Minibinder substitutions against a PNPLA domain-containing protein

The target is a PNPLA domain-containing protein, with this sequence: MSKQVALVLGSGGARGYAHIGVIEELEARGYEITCIAGCSMGSVIGGIYAAGKLREYREWVESLDYLDVLRLLDVSFRLGAIRGERVFGKIHEILGEVNIEDLSIPYTAVATDLTNQQEIWFQEGCLHQAMRASAAIPSLFTPVMQGSRMLVDGGLLNPLPIVPVVSAHSDLIIAVNLNATNQKQYHLPVIERPAALKGRFDSMIESLGHKLSFFRRHGDDNTPPELSADALLHPVPAESEEPAEPQLQQPAAAPQGKDSPKSASGTTVVESSGPASLLELVNQSFEVMQTSLAQYKIAGYPPDILINVPKRVCRFFEFYKAPELIALGRQIASDTLDRYEEDNA

The starting minibinder has this sequence: MDFDFDFDFDFDGFDFDAYDEGKSPKQYLKAMIKALLYPNYLVYRAISSSSSSSSSVDKARDRLRQHHAILLSAYKNDTSPSELRRLLRELDDQ

The predicted pose of the binder on its target:
């Protein structure tokens, strides 16, 4: 008999690609996902799955190389000036206009209401706007304003939202924790990229050289989705449709450029204080908080199955590692489900 | 010293839209630490008011308290970025 699953997808930046692998393994084993709650990247993956678009999303993220990710995140970050519209625009293009209540399975995205000091659950309304609020990291991006509410990333208060699915009529609650501290047995697999990625890199460098004025003049934003800079440059009256805030960031982030200087070489050298290094430091602090909160949520509401992805398998912003992270997520899910099924045979 | 944090954080005065390219790296870091202190305080307050008590909950509570202490000290004492990274790594390795 197929088991019905309420799936809880935790926050974790680039590690959120592991959720795709977990979902695929669950389906390959004949589990039926009947309810989803997600936070931050978990809300993005969960919502795309609930909208029936996970395959399209997977294909897109697996096509991104390092330079593509830098362009999507606008790596020329100045302090406090990250747009994010390229990532948000692409996700919106994949989803189309979808309301949460029209999804085929119940879905909850969690965000943080800083104004009222409370967790917010999006269980109805515009799906891509809920994802933006859930992933609006306060260190980088403007909050999503909803009336008088200032909404930011859900990971500040609830990086592993188990409670929204507790009342679901499911056989199992399965939670995917992207902030696990025990990581000794898992490492990212090595996946060779096709030679086309190398040629694509060289082509991108030549294109940047030929189109120097392209970025300076703002020309095209890499032929971006419909939600281009035009919507930003021509502000629309707030009440009409202001979903155009650039809050949806698949983890709003500087590139993962800083190695962990574990005592060895980094402690005596000139302190790095560039914008990317400071951004990474702020997000490290955010990750530490999410680790503690995830442990607290698990202790308060133990799921039936806990899939732990070690937080050090990659840095927070390594979004060019989607194939490796998807494969790892599937392997961890496979191992965890094997143990569960053996213990319950 | 649990949230003995007499820090007047005015969220209405915290202007996310005014992320200014004119800020120095130190000013930016300090502003971002300040922005994280308030959510961290809210979480610790919620956990500390809970009557739940188990080894796992106690561990999570202690880690959040230590995290808050690190952020508060960094904010008040202008801890260097490299030292803050080291402290966060040490907490994370627990």
């Amino acid at each position: 008999m197929s088991k019905q699953v309420a799936l809880v997808l935790g926050s974790g930046g680039a590690r959120g690609y592991a959720h795709i692998g977990v979902i695929e393994e669950l389906e390959a084993r004949g589990y039926e996902i009947t309810c989803i709650a997600g936070c931050s990247m978990g809300s993005v993956i969960g919502g795309i799955y609930a909208a029936g678009k996970l395959r399209e999303y997977r294909e897109w993220v697996e096509s991104l190389d390092y330079l593509d990710v830098l362009r999507l995140l606008d790596v020329s970050f100045r302090l406090g000036a990250i747009r994010g519209e390229r990532v948000f625009g692409k996700i919106h293009e994949i989803l189309g206009e979808v309301n949460i209540e029209d999804l085929s399975i119940p879905y909850t995205a969690v965000a943080t209401d800083l104004t009222n000091q409370q967790e917010i659950w999006f269980q109805e309304g515009c799906l891509h706007q809920a994802m933006r609020a859930s992933a609006a990291i306060p260190s980088l991006f403007t909050p999503v304003m909803q009336g008088s509410r200032m909404l930011v990333d859900g990971g500040l208060l609830n990086p592993l939202p188990i409670v929204p699915v507790v009342s679901a009529h499911s056989d199992l609650i399965i939670a995917v924790n992207l902030n696990a501290t025990n990581q000794k047995q898992y490492h990212l697999p090595v996946i060779e990229r096709p030679a086309a990625l190398k040629g694509r890199f060289d082509s991108m460098i030549e294109s940047l050289g030929h189109k120097l004025s392209f970025f300076r003049r703002h020309g095209d934003d890499n032929t971006p989705p419909e939600l281009s800079a035009d919507a930003l440059l021509h502000p629309v009256p707030a009440e009409s449709e202001e979903p155009a805030e650039p809050q949806l960031q698949q983890p709003a982030a500087a590139p993962q450029g800083k190695d962990s200087p574990k005592s060895a070489s980094g402690t005596t050298v000139v302190e790095s204080s560039g914008p990317a290094s400071l951004l990474e430091l702020v997000n490290q602090s955010f990750e530490v908080m999410q680790t503690s909160l995830a442990q607290y949520k698990i202790a308060g509401y133990p799921p039936d199955i806990l899939i732990n992805v070690p937080k050090r398998v990659c840095r927070f912003f390594e979004f060019y590692k989607a194939p490796e992270l998807i494969a790892l997520g599937r392997q961890i899910a496979s191992d965890t489900l094997d143990r569960y099924e053996e213990d319950n045979a | 010293m649990d949230f003995d944090f007499d820090f007047d954080f005015d969220f209405d005065g915290f202007d996310f839209d005014a992320y200014d390219e004119g800020k120095s790296p130190k000013q930016y870091l300090k502003a971002m630490i300040k922005a994280l202190l308030y959510p961290n305080y809210l979480v610790y307050r919620a956990i500390s008011s809970s009557s739940s008590s188990s080894s796992s909950v106690d561990k999570a509570r202690d880690r959040l308290r230590q995290h808050h202490a690190i952020l508060l000290s960094a904010y008040k004492n202008d801890t260097s970025p490299s030292e803050l990274r080291r402290l966060l790594r040490e907490l994370d390795d627990q």

Every structure here, and every gain, loss or tie, is a computed prediction rather than a measurement.

We begin with L29M+L88R, which ranks far lower than the starting design, our first parent. There, binder Leu29 in helix 1 rests on target Leu278 and Leu281, and Leu88 in helix 3 lies against target Ser285. The mutant cannot be placed reliably, but a charged arginine may be hard to accommodate at that packed site.

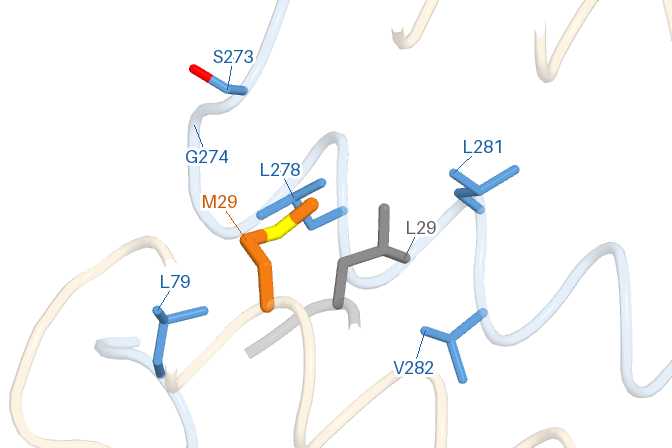
L29M overlaid on the parent's pose near target Leu278 and Leu281, with the old side chain gray, the new one orange and target residues blue. Dashes in these pictures mark polar contacts in a single prediction; the text counts only contacts that most of the models share.

With L29H+S50P+L84F+L88K, predicted affinity falls. Binder position 88 again takes a charge, Leu29 turns polar, loop residue Ser50, which grazes target Tyr296, becomes proline, and a ring replaces Leu84 against target Leu281. The binding mode is uncertain, and any of the four could be responsible.

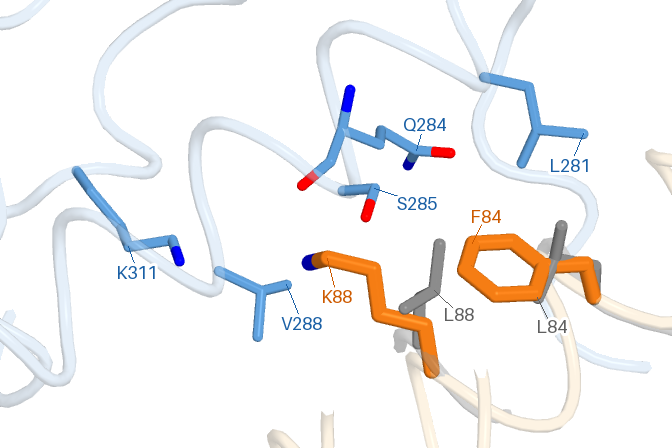
L88K and L84F overlaid on the parent's pose near target Leu281, Ser285 and Val288.

Y28V+L71F+R85Q+L91N also ranks lower. In the parent, binder Tyr28 covers target Leu79 and Leu278, Arg85 hydrogen-bonds to target Ser277, Leu91 meets target Val288, and Leu71 only brushes target Ser285. Lost nonpolar surface is a possible cost, though there is no dependable pose to check.

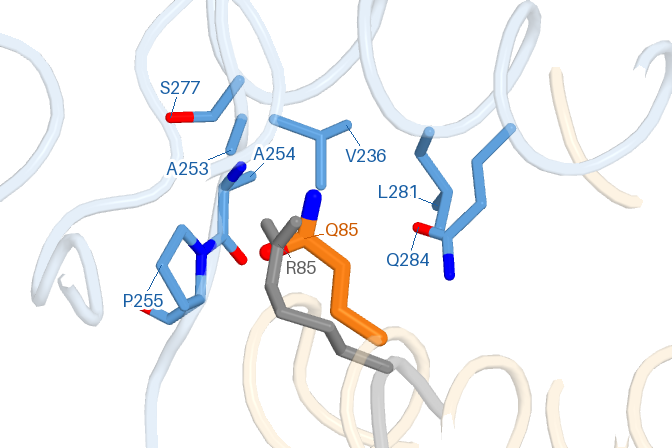
R85Q with target Ser277, Leu281 and Gln284.

The predicted effect of F11V+I47L+L71Y is negative. Binder Phe11 reaches from a loop to target Leu114, and Ile47 in helix 1 sits on target Tyr296. The substitutions shrink the first, reshape the second and put another ring at position 71. With the mutant's placement unresolved, contacts cannot explain the loss.

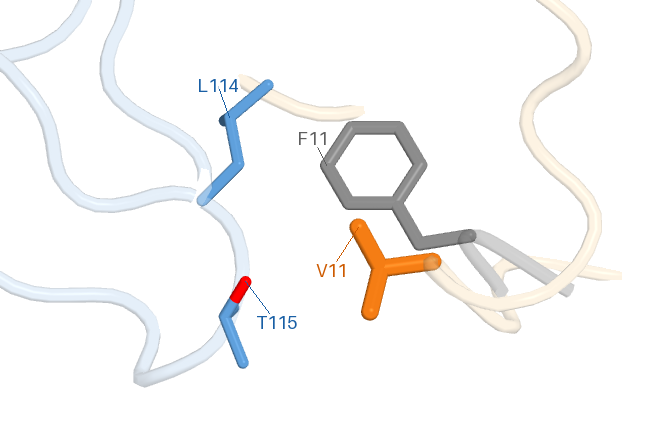
F11V overlaid on the parent's pose beside target Leu114 and Thr115.

For L64F+L71V+L84I, predicted affinity drops. Binder Leu64 in helix 2 fits against target Ser292 and Leu293, and Leu84 against target Leu281. All three replacements are hydrophobic, yet no clear pose emerges, which suggests that shape matters too, at the interface or between the binder's own helices.

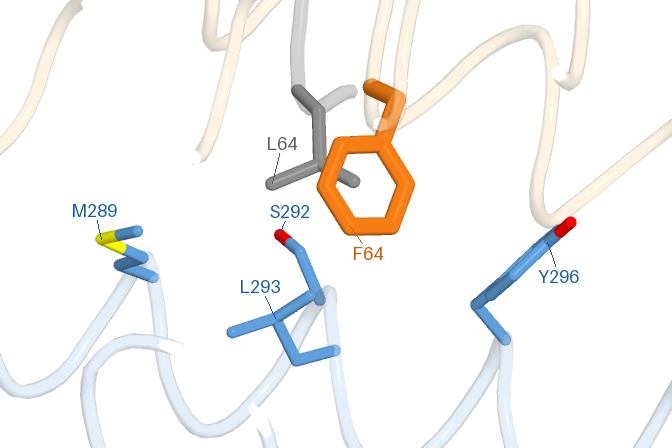
L64F with target Ser292, Leu293 and Tyr296.

P25R+L36F+R63F+P81R ranks below the parent. Arginines replace binder prolines that touch target Ser273 and Leu278, respectively. Binder Arg63 gives up the group that hydrogen-bonds to target Ser292, and Leu36 grows bulkier beside target Val282. The modelled complex is too uncertain to separate these effects.

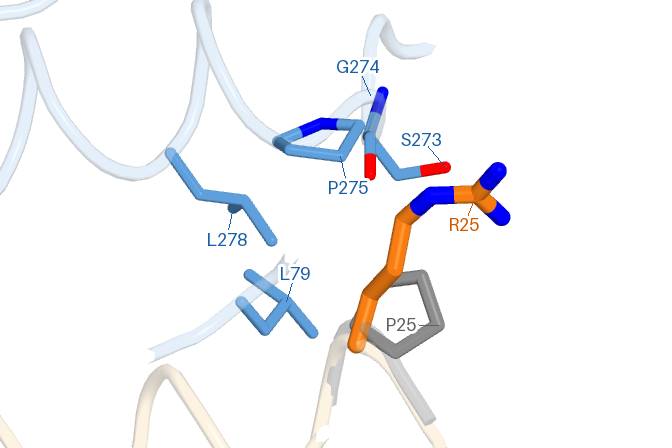
P25R overlaid on the parent's pose near target Ser273 and Leu278.

With A18I+R85I+D92H, predicted affinity rises, and this mutant becomes the parent. Binder Asp92 had salt bridges to target Lys311 and Arg312; His92 instead hydrogen-bonds to target Gln284, Glu287 and Lys311, plausibly helped by a ring that can both donate and accept. Binder Ile85 trades hydrogen bonds to target Ser277 for packing on Ser277, Glu280 and Leu281, while Ile18 just reaches target Ser139. The pose also shifts, bringing binder Leu36 onto target Ser285 and Phe286, so no single substitution can claim the gain.

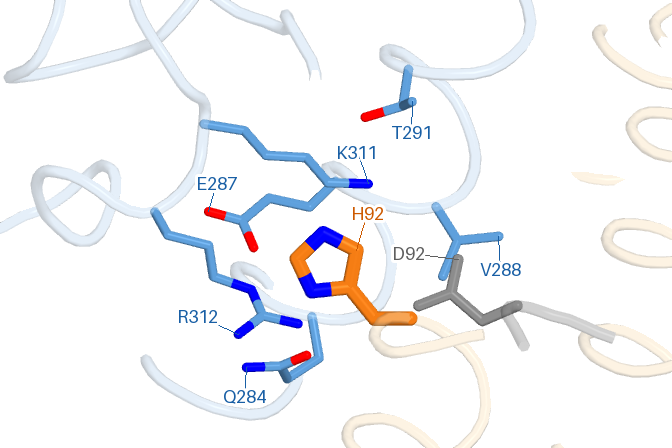
D92H with target Gln284, Glu287, Lys311 and Arg312.

Y38R+R86W has a negative predicted effect. Binder Tyr38 in helix 1 packs against target Leu114 and hydrogen-bonds to target Gln117, whereas Arg38 only leans on Gln117. Position 86 makes no lasting contact with either side chain. The pose moves, and binder Leu36 leaves target Phe286. Losing the tyrosine's ring and hydroxyl is a plausible cause.

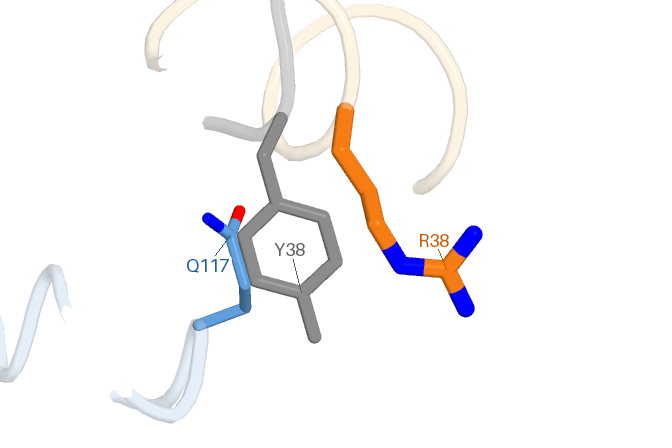
Y38R beside target Gln117, with the parent overlaid on the mutant's pose.

Predicted affinity falls sharply with L36E+N40S+E83Q. In the parent, binder Leu36 nestles among target Leu281, Ser285 and Phe286, Asn40 touches target Met289, and Glu83 has no regular partner. The mutant finds no reliable placement. The likeliest explanation is the cost of burying a carboxylate in that largely hydrophobic patch.

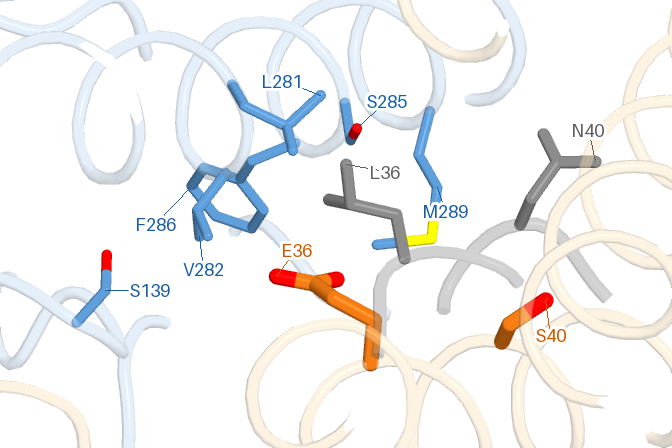
L36E and N40S with target Leu281, Ser285, Phe286 and Met289.

Y28Q+N40A+A46V ranks higher and is carried forward. Yet binder Gln28 loses the tyrosine's contact with target Leu278 and its hydrogen bond to the target Gly80 backbone, while Ala40 and Val46 only skim target Met289 and Leu157, respectively. These contacts do not explain the gain. It may arise in the binder's loop, where Asp17 now forms a salt bridge with target Arg78 and Phe16 meets target Pro143.

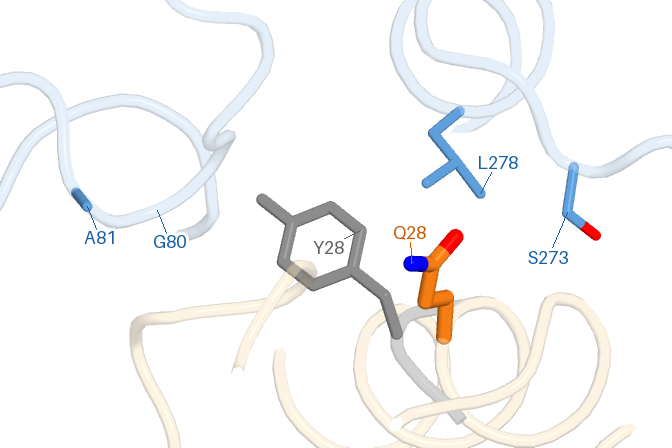
Y28Q with target Gly80, Ser273 and Leu278.

R63H+H67L+H92R ranks much lower. Binder His63 lacks the arginine's hydrogen bonds to target Ser292 and Gln295. Binder Leu67 still packs against target Ser285, Val288 and Met289, but cannot hydrogen-bond to Ser285. Binder Arg92 makes a salt bridge with target Glu287, yet loses the hydrogen bonds to target Lys311, whose charge it now shares. Several polar links vanish together, so the cause remains open.

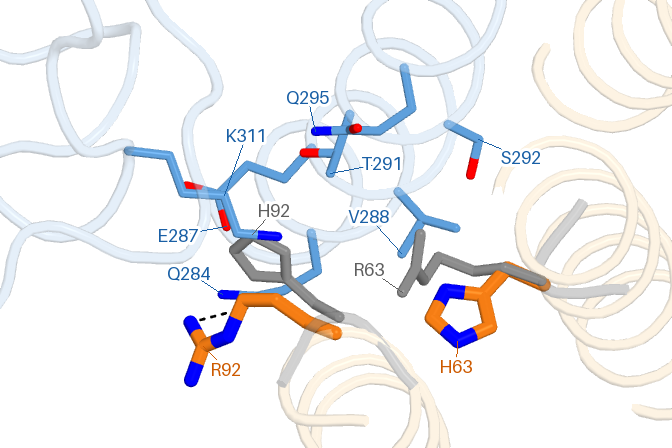
H92R and R63H with target Glu287, Ser292, Gln295 and Lys311.

The predicted effect of Y19R+P81L is positive, giving us a new parent. In the binder's loop, Arg19 keeps contact with target Arg78 but gives up the tyrosine's packing on target Leu79, Pro275 and Leu278. In helix 3, Leu81 settles onto target Ser277 and Leu281, where proline only grazed target Val270. That longer nonpolar side chain may supply the gain, though it is not tested alone.

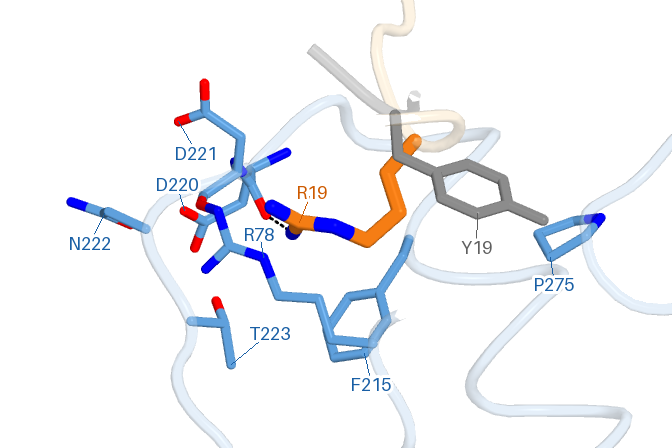
Y19R with target Arg78 and Pro275.

F3R+E21D leaves predicted affinity about unchanged, and the parent stays. Both positions lie in the binder's long opening loop and have no persistent target contact before or after, which fits the tie.

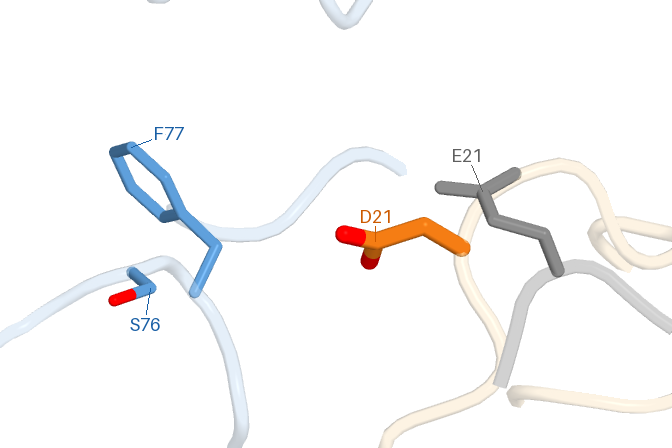
E21D near target Ser76 and Phe77, with the parent overlaid on the mutant's pose.

For F11M+P25A+L84Q, the predicted effect is strongly negative. In the parent, binder Phe11 lies on target Leu114 and Thr115, Pro25 hardly reaches target Ser273, and Leu84 presses on target Leu281. The mutant's pose is unreliable. Every replacement of Leu84 so far has come in a losing mutant, hinting that leucine's shape and hydrophobicity both count there.

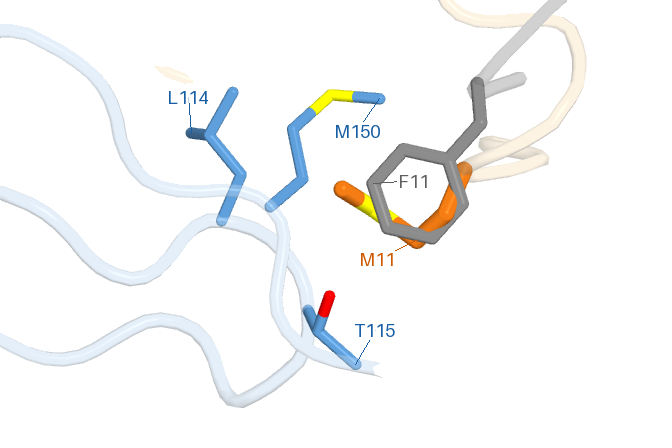
F11M with target Leu114, Thr115 and Met150.

F3I+L29Q+R89M ranks about level with the parent and is not kept. Binder Met89 loses the arginine's salt bridge to target Glu280 but stays against target Gln284. Binder Gln29, like Leu29 in this parent, only brushes target Leu278, and position 3 still makes no steady contact. Neither that salt bridge nor Leu29 appears essential here.

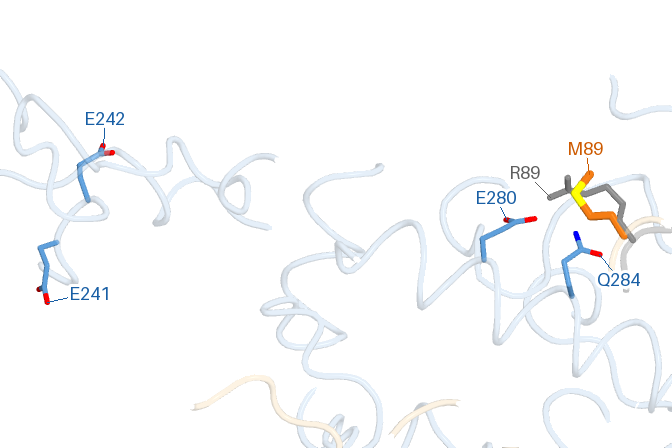
R89M with target Glu280 and Gln284.

With F3L+F11T+E21D+R63N, the predicted effect is roughly neutral, so the parent stands. Binder Thr11 lets go of target Leu114 and Thr115, and the shorter Asn63 loses the hydrogen bonds to target Ser292 and Gln295. Positions 3 and 21 remain uninvolved. Phe11 and Arg63 thus look dispensable, which points to their companion substitutions in the earlier losses.

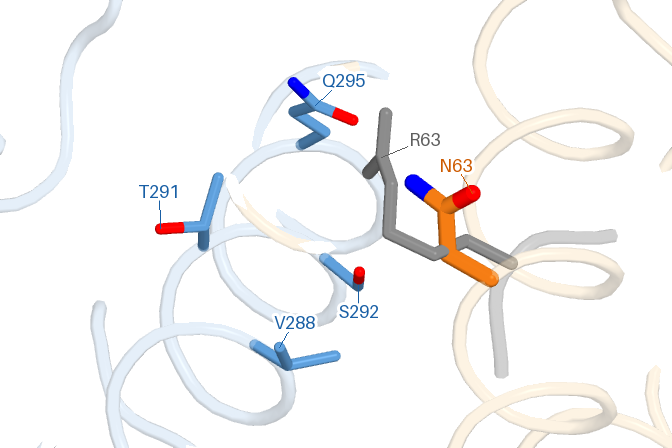
R63N with target Val288, Ser292 and Gln295.

Q28R+P39M+H67L+I85R raises predicted affinity and is adopted. Binder Met39 keeps proline's contacts with target Leu156 and Met289 and adds target Phe286, as a long, flexible side chain can. Binder Leu67 again packs without histidine's hydrogen bond, and Val46 gains target Leu293 and Tyr296. Binder Arg28 remains marginal at target Leu278, while the restored Arg85 touches target Glu280 but leaves Leu281. Better hydrophobic packing is a reasonable reading. Since H67L can be part of a gain, suspicion for the large drop with R63H+H67L+H92R moves toward H92R.

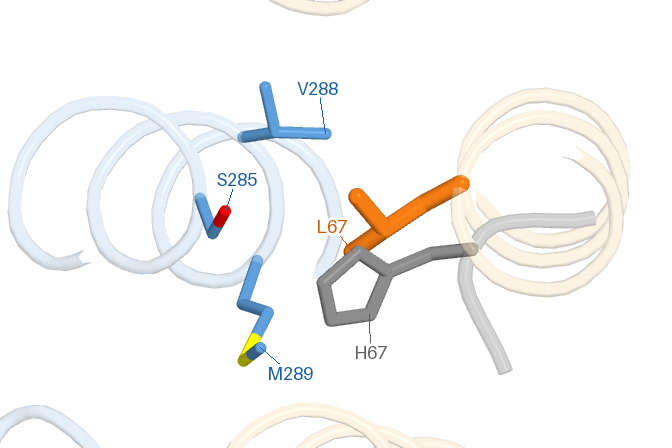
H67L with target Ser285, Val288 and Met289.

This mutant is the best design overall. It ranks far higher than the start, has a confidently modelled interface, and carries A18I+Y19R+Y28R+P39M+N40A+A46V+H67L+P81L+D92H.

Its sequence is: MDFDFDFDFDFDGFDFDIRDEGKSPKQRLKAMIKALLYMAYLVYRVISSSSSSSSSVDKARDRLRQLHAILLSAYKNDTSLSELRRLLRELHDQ

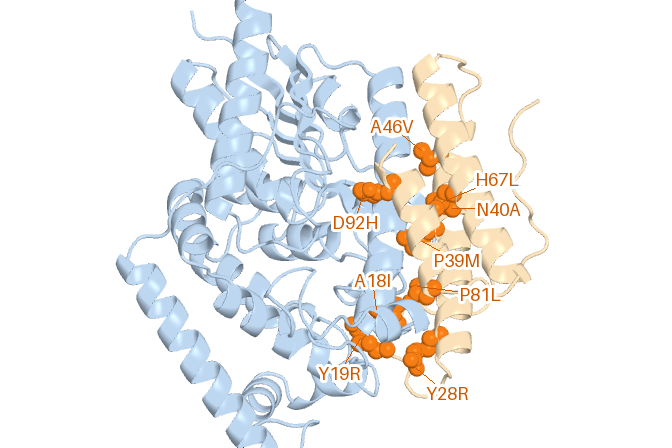
The whole final complex, with the target pale blue, the binder pale orange and side chains that differ from the start as orange spheres.

So what does this target want? The predictions favor nonpolar cover along its helical surface from Leu278 to Tyr296. Binder leucines 36, 81, 84 and 88 gather around target Leu281. Binder Met39, Val43 and Leu67 cover target Met289, with Met39 also reaching Phe286, and Val46 and Ile47 meet target Leu293 and Tyr296. Around this core, the predictions favor side chains that both pack and hydrogen-bond: binder Tyr38 at target Gln117, and His92 at target Glu287 and Lys311.

They tolerate changes at binder positions 3, 11, 21, 29, 63 and 89, and do not require a hydrogen bond from position 67. They argue against charge at binder positions 36 and 88, against replacing Leu84, and against arginine at 38, 81 or 92. Because substitutions always come in groups, each of these preferences remains an inference.